The target is a Nif11 domain-containing protein from Desulfovibrionaceae.

Target sequence: MSIDDALAYMKRMREDPAFRTQVQALHDGDDQDAAWAFVKEQGYEFNFSEFLQAQQEDMESLTLATPQ

Starting nanobody, numbered sequentially along the chain: QVQLVESGGGSVQAGGSLRLSCAASGSVSNILSMGWFRQAPGKEREGVAALLRSSGLTYYADSVKGRFTVSLDNAKNTVYLQMNSLKPEDTALYYCAAWVILSVGGRPSGFFFYWGQGTQVTVSA

Computed backbone of the complex, before any changes:
Amino acid sequence: MSIDDALAYMKRMREDPAFRTQVQALHDGDDQDAAWAFVKEQGYEFNFSEFLQAQQEDMESLTLATPQ
Amino acid sequence: QVQLVESGGGSVQAGGSLRLSCAASGSVSNILSMGWFRQAPGKEREGVAALLRSSGLTYYADSVKGRFTVSLDNAKNTVYLQMNSLKPEDTALYYCAAWVILSVGGRPSGFFFYWGQGTQVTVSA
Repeated sequence: MSIDDALAYMKRMREDPAFRTQVQALHDGDDQDAAWAFVKEQGYEFNFSEFLQAQQEDMESLTLATPQ
Repeated sequence: QVQLVESGGGSVQAGGSLRLSCAASGSVSNILSMGWFRQAPGKEREGVAALLRSSGLTYYADSVKGRFTVSLDNAKNTVYLQMNSLKPEDTALYYCAAWVILSVGGRPSGFFFYWGQGTQVTVSA
């Protein structure tokens, strides 16, 4: 479990349309925990607090990353 | 599910202004943050501005700081990008984006990311 795993998940969700679609489809299915099981199986382990911290770091990274 | 629809793009002379809109629909109460990205021809998509909904904090790329302002109208579930003092290098396809969290039984069940379709901004010298 880590902020780094949350950041990696966020990057994948931005950049991989198939992954994004699959996560949504699993969430919409009969087992609403299946999406989290799949995300964990893909190697992304984080909690809600780690996601919120990663989101803020991601926004700050985008701002700081505008230089080449 | 959240849908994002951008509008307000167009052509303008350098030094001009444009205001982009991104209307959100669907599960809009679950939006954590919204932002703007852009992609110029032959370049990678880059972040432009972002807004955290809970705090109202805003973030800007250095190349647009002081010229662009992101804001949110909660009543309309619409984020805006006011672009002033436009330069030819601002020419790009501009995308709205959002992070959404969904819950089941009061607990988080997923974190989802949504893109809009994009709106073109063209700045002539």

All structures and effects on binding described here are computed estimates that have not been tested by experiment.

## Mutant 1

By the model's reckoning, the variant with S33->Y and L102->N is a far weaker binder than the starting design. Originally, S33 in CDR1 hydrogen-bonds to target Q55, and L102 in CDR3 rests against target H27. The mutant has no reliable pose. Tyrosine may crowd a site that suits serine, or asparagine may give up useful nonpolar contact. The starting design remains the incumbent.

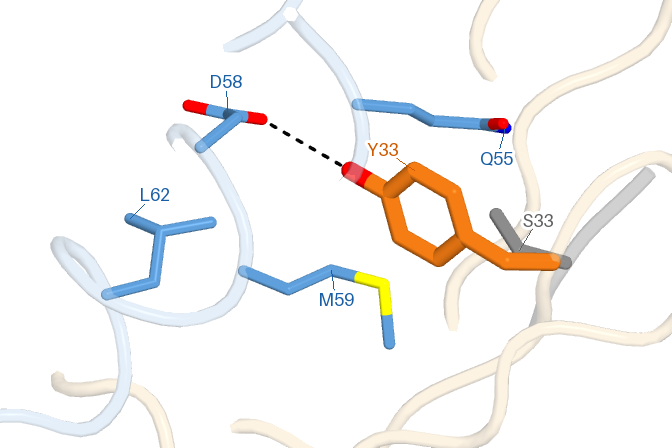
S33->Y near target Q55, D58, M59 and L62, with the old side chain gray, the new one orange and target residues blue. Dashes in these pictures mark polar contacts in a single prediction; the text goes by what most predictions agree on, which may be fewer bonds.

## Mutant 2

S33->D with Y114->S leaves the nanobody a far weaker predicted binder. The edits disturb the hydrogen bonds from S33 to target Q55 and from CDR3's Y114 to target Q24, and no dependable pose emerges. Aspartate cannot donate a hydrogen bond as serine does, and serine lacks tyrosine's reach, so either could be responsible.

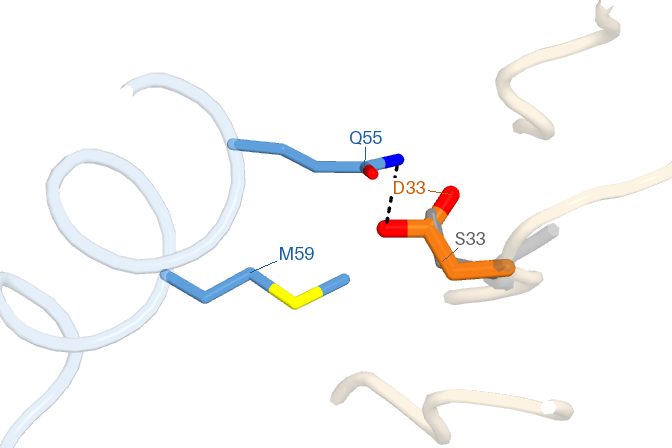
S33->D with target Q55 and M59.

## Mutant 3

Incorporating V28->T, L57->S, V104->Y and R107->E is expected to leave affinity about the same. Binder positions 28 (CDR1) and 57 (CDR2) make no lasting contact before or after. In CDR3, Y104 lies against target Q32 as valine does, while E107 gives up arginine's salt bridge to target D33. That bridge appears dispensable, unless another edit offsets its loss. The incumbent stays.

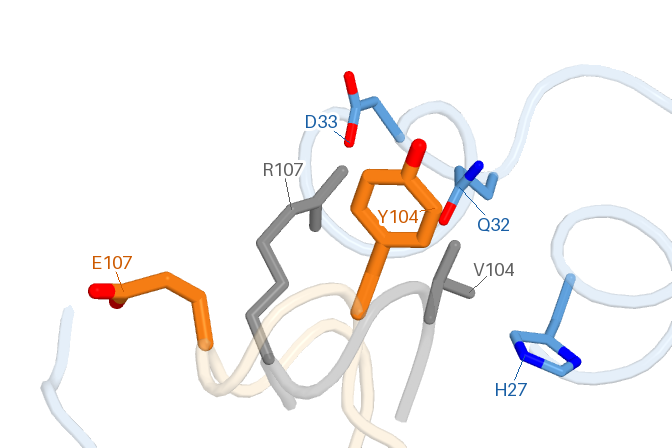
V104->Y and R107->E with target H27, Q32 and D33.

## Mutant 4

The variant with L57->R and V104->Y is predicted to bind the target better. R57 grazes target Q56 and E60, where leucine has no steady contact, and brings positive charge toward an acidic residue. Y104 keeps the contact with target Q32 and adds a hydrogen bond to it. Tyrosine also appears in mutant 3 without a net gain, so arginine may matter, but neither edit is isolated. Both carry forward in the new incumbent.

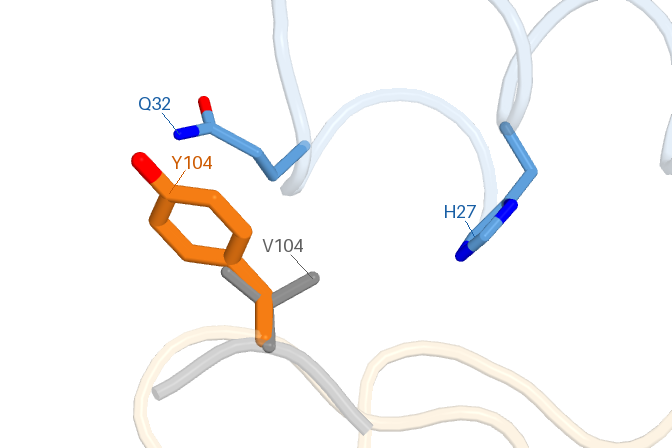
V104->Y with target H27 and Q32.

## Mutant 5

In the model, the variant with L52->I, L102->Y, S109->R and F111->Y is a stronger binder than the incumbent. In CDR2, I52 keeps target M59 but lets go of Q55. In CDR3, Y102 stays against target H27, and R109 trades serine's hydrogen bond to H27 for a salt bridge with target D33. Binder P108 also gains contact with target F48.

Like phenylalanine, Y111 sits among the target's aromatic W36, F46, F48 and F51 and makes a backbone hydrogen bond to target Y9. The new charge pair and the preserved ring packing may both help. All four edits carry forward.

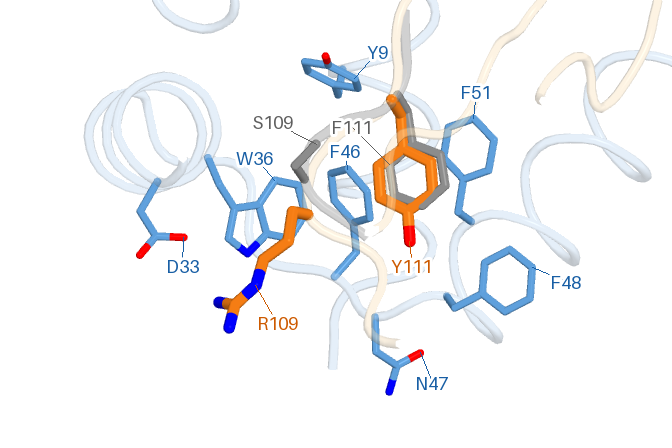
F111->Y and S109->R with target Y9, D33, W36, F46, N47, F48 and F51.

## Mutant 6

R57->G with Y104->W leaves the nanobody a weaker binder in the prediction. Glycine loses arginine's light touch on target Q56 and makes CDR2 more flexible. W104 keeps the contact with target Q32 and forms a hydrogen bond that Y104 lacks in the incumbent's model. Binder F37, Y59 and A61 also gain contacts, so the contacts do not explain the decline. Neither edit is kept.

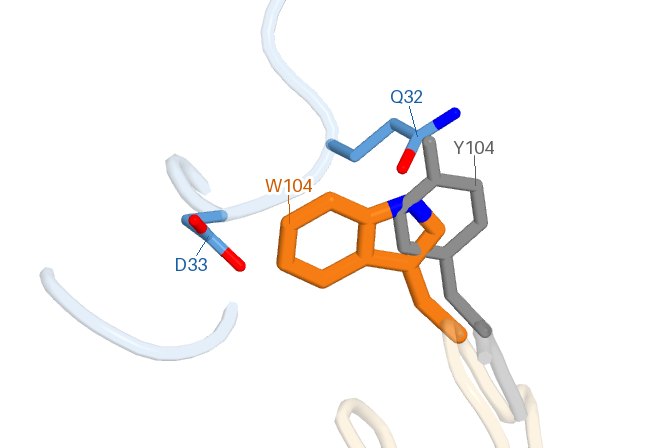
Y104->W with target Q32 and D33.

## Mutant 7

Incorporating I101->Y and F112->I, both in CDR3, is predicted to boost affinity. Y101 meets target F48 as isoleucine does, now ring against ring. The smaller I112 keeps target H27 but loses V23.

Elsewhere, binder L32 reaches target F48, framework F37 reaches target L62, and P108 moves from target F48 to W36. R109 leaves target D33 and instead hydrogen-bonds to the backbone of H27. Better nonpolar packing plausibly outweighs the lost salt bridge, though neither edit can claim the credit alone. This becomes the incumbent.

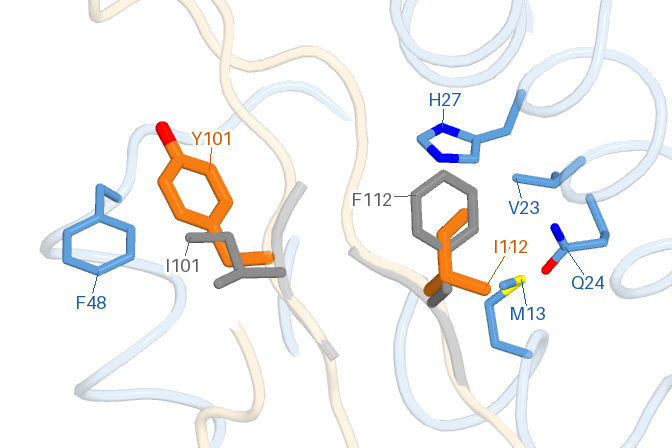
F112->I and I101->Y with target M13, V23, Q24, H27 and F48.

## Mutant 8

The variant with W99->Y, Y101->F, R109->M and Y114->S is expected to bind far worse, and the model cannot place it reliably. In the incumbent, CDR3's W99 spans target Y9, M10, M13 and F51, a hydrophobic patch that a smaller ring may cover poorly. Y101->F keeps a ring to offer target F48, but M109 and S114 are unlikely to preserve the hydrogen bonds to target H27 and Q24.

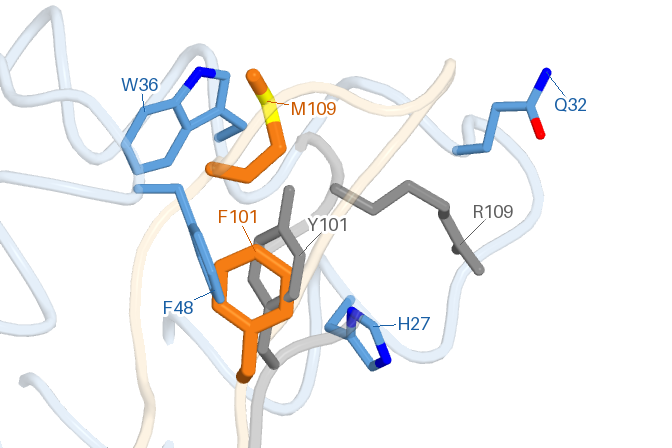
R109->M and Y101->F, laid onto the incumbent's pose, with target H27, Q32, W36 and F48.

## Mutant 9

By the model's reckoning, the variant with L32->M, Y59->L, Y101->F and Y111->H is a far weaker binder than the incumbent. Its pose is uncertain. In the incumbent, L32 (CDR1), Y101 and Y111 all converge on target F48, while Y59 (CDR2) covers target M59, E60, T63 and A65. A smaller, more polar histidine may suit the aromatic cluster poorly, but the other edits could contribute too.

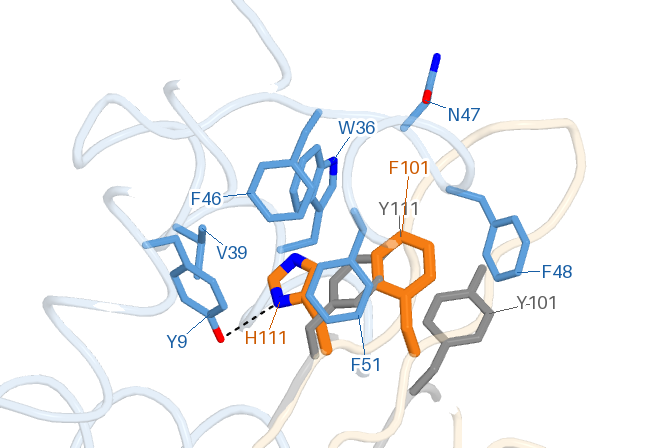
Y111->H and Y101->F with target Y9, W36, V39, F46, N47, F48 and F51.

## Mutant 10

Y59->L with Y111->L leaves the nanobody a far weaker binder, as modelled. L59 keeps target M59 and E60 but no longer reaches T63 or A65. L111 retains the aromatic neighbors and the backbone bond to target Y9, yet loses tyrosine's hydrogen bond to the backbone of target F48. R109 switches from target H27 back to D33. Hydrophobicity alone seems insufficient at one or both edited sites, where tyrosine offers a broad ring and a hydroxyl.

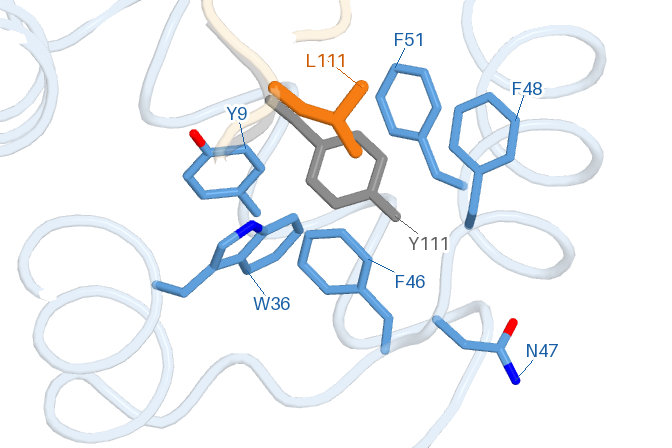
Y111->L with target Y9, W36, F46, N47, F48 and F51.

## Mutant 11

Incorporating L51->K and R109->D is predicted to reduce affinity. In CDR2, K51 loses leucine's faint contact with target M59. D109 still hydrogen-bonds to target H27 but no longer lies along H27 and Q32, and it places negative charge near target D33. Repulsion there, or lysine unsettling CDR2, may outweigh the contacts gained elsewhere with target Q24 and Q56.

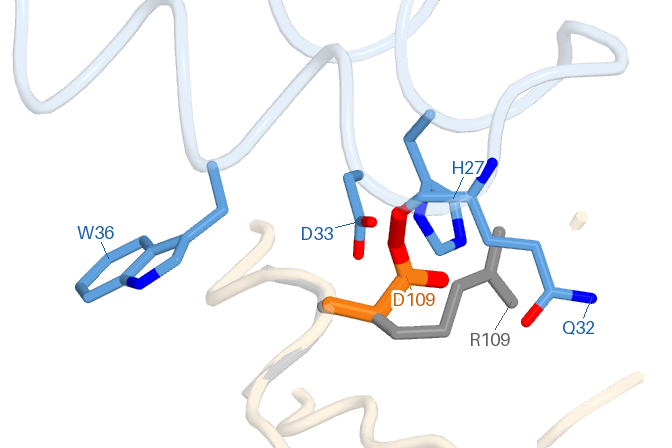
R109->D with target H27, Q32, D33 and W36.

## Mutant 12

The variant with Y59->Q, Y101->Q, Y104->F and F113->Y binds the target far worse in the model. Q59 touches target M59 and L62 but abandons E60, T63 and A65. Q101 still meets target F48, though without a ring, and F104 loses target Q32. In CDR3, Y113 retains phenylalanine's contacts with target M13 and R14. Binder Y111 and framework W115 also lose their hydrogen bonds to the backbones of target F48 and R14, respectively, suggesting a broadly loosened interface.

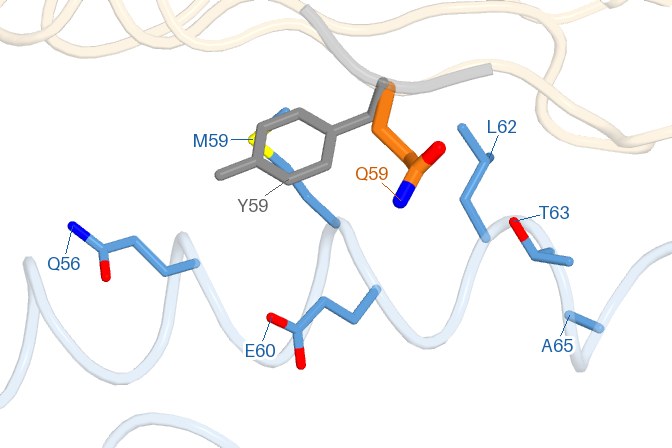
Y59->Q with target Q56, M59, E60, L62, T63 and A65.

## Mutant 13

The variant with R57->T, Y102->F, R109->S and I112->L is computed to be about as good a binder as the incumbent. T57 loses the salt bridge that R57 makes to target E60 in the incumbent. F102 and L112 keep target H27, S109 hydrogen-bonds to it, and L112 adds target V23. Binder R107 regains its bridge to target D33. Gains may offset losses, or these positions may simply be tolerant. The incumbent is retained.

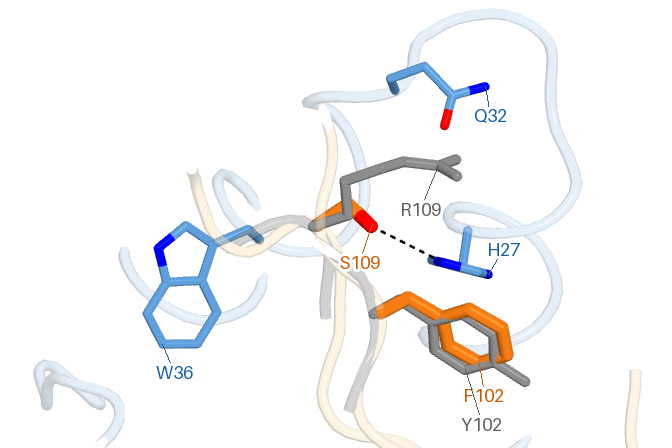
R109->S and Y102->F with target H27, Q32 and W36.

## Mutant 14

L32->D, I52->F, P108->T and Y114->F together leave the nanobody a far weaker predicted binder, with no trustworthy pose. Aspartate brings charge to the site where L32 meets target F48 and F51, a likely penalty. F52 adds bulk by target M59, T108 removes a rigid proline beside target W36, and F114 lacks the hydroxyl to bond with target Q24. Their effects cannot be separated.

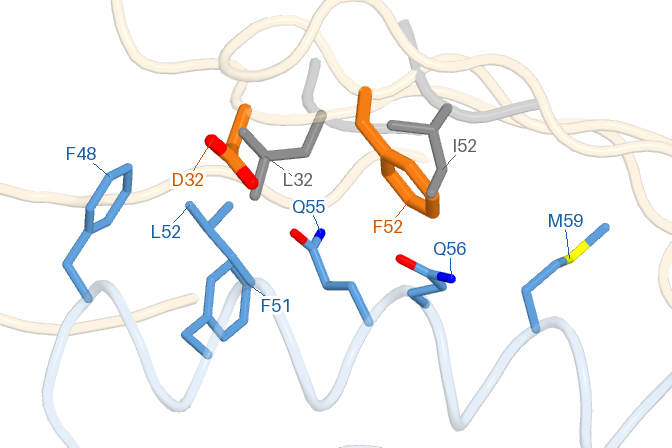
L32->D and I52->F with target F48, F51, L52, Q55, Q56 and M59.

## Mutant 15

Incorporating Y59->M, W99->L, Y101->M and Y102->S is expected to reduce affinity sharply. The edits strip away the binder's rings facing target M59, the patch around M10, F48 and H27, respectively. No convincing pose remains, plausibly because smaller or more flexible side chains cannot replace so much flat packing surface.

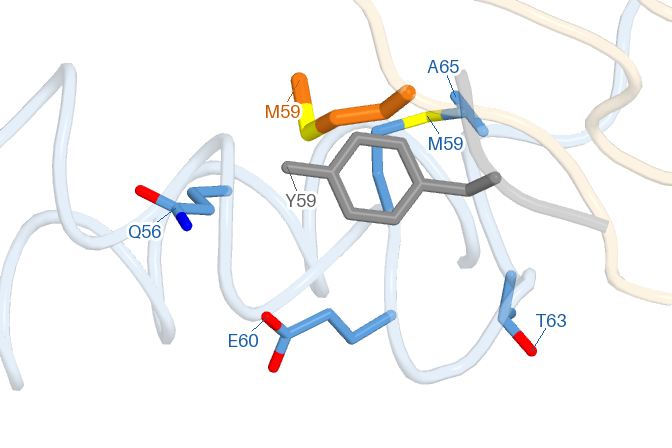
Y59->M with target Q56, M59, E60, T63 and A65.

## Mutant 16

The variant with S29->E and S54->R is predicted to bind about as well as the incumbent. Position 29 in CDR1 stays clear of the target. In CDR2, R54 reaches target F48, which serine does not, but this extra contact brings no evident net benefit. The incumbent stands.

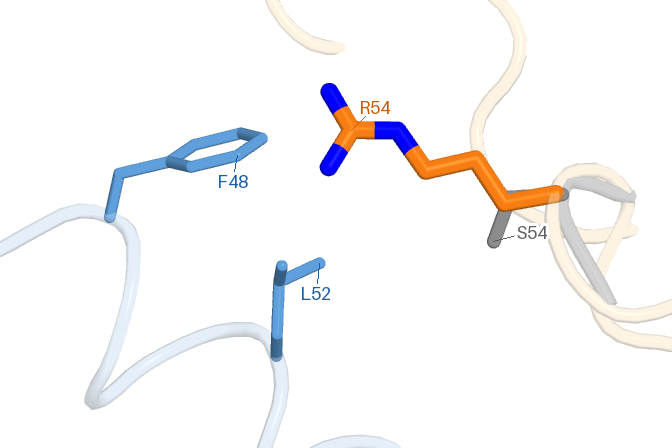
S54->R with target F48 and L52.

## What the target wants

The best design is mutant 7, which carries L52->I, L57->R, I101->Y, L102->Y, V104->Y, S109->R, F111->Y and F112->I. It has a confidently modelled interface and is predicted to bind far better than the starting design.

Final sequence: QVQLVESGGGSVQAGGSLRLSCAASGSVSNILSMGWFRQAPGKEREGVAALIRSSGRTYYADSVKGRFTVSLDNAKNTVYLQMNSLKPEDTALYYCAAWVYYSYGGRPRGYIFYWGQGTQVTVSA

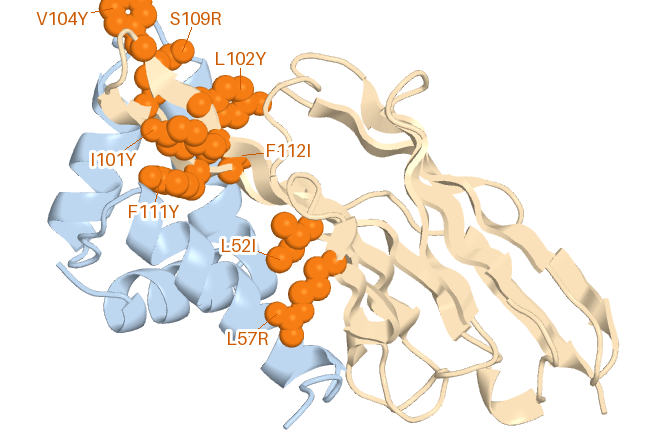
The final complex, with the target pale blue, the binder pale orange and side chains that differ from the start as orange spheres.

The predictions favor broad hydrophobic and aromatic coverage of the target's helices, although every mutant combines edits, so individual preferences are inferred. Binder W99 covers target Y9, M10, M13 and F51. Tyrosine or phenylalanine at binder position 111 sits among target W36, F46, F48 and F51, with L32 and Y101 closing around F48. Binder Y59 spans the target surface from M59 to A65, and F113, F37 and W115 gather around target R14.

The favored polar anchors are binder S33 for target Q55 and Y114 for target Q24. There is more latitude near target H27, where leucine or an aromatic ring serves at binder position 102, serine or arginine at 109, and isoleucine, leucine or phenylalanine at 112. The best design has R57 by target E60 and Y104 by target Q32, but no single salt bridge appears essential.

The predictions argue against shrinking the binder's rings at 59, 99 and 111, replacing S33 or Y114, and putting small polar residues at 102. Aspartate at 32 or 109 is also suspect, since it faces aromatic rings in one case and a nearby target acid in the other.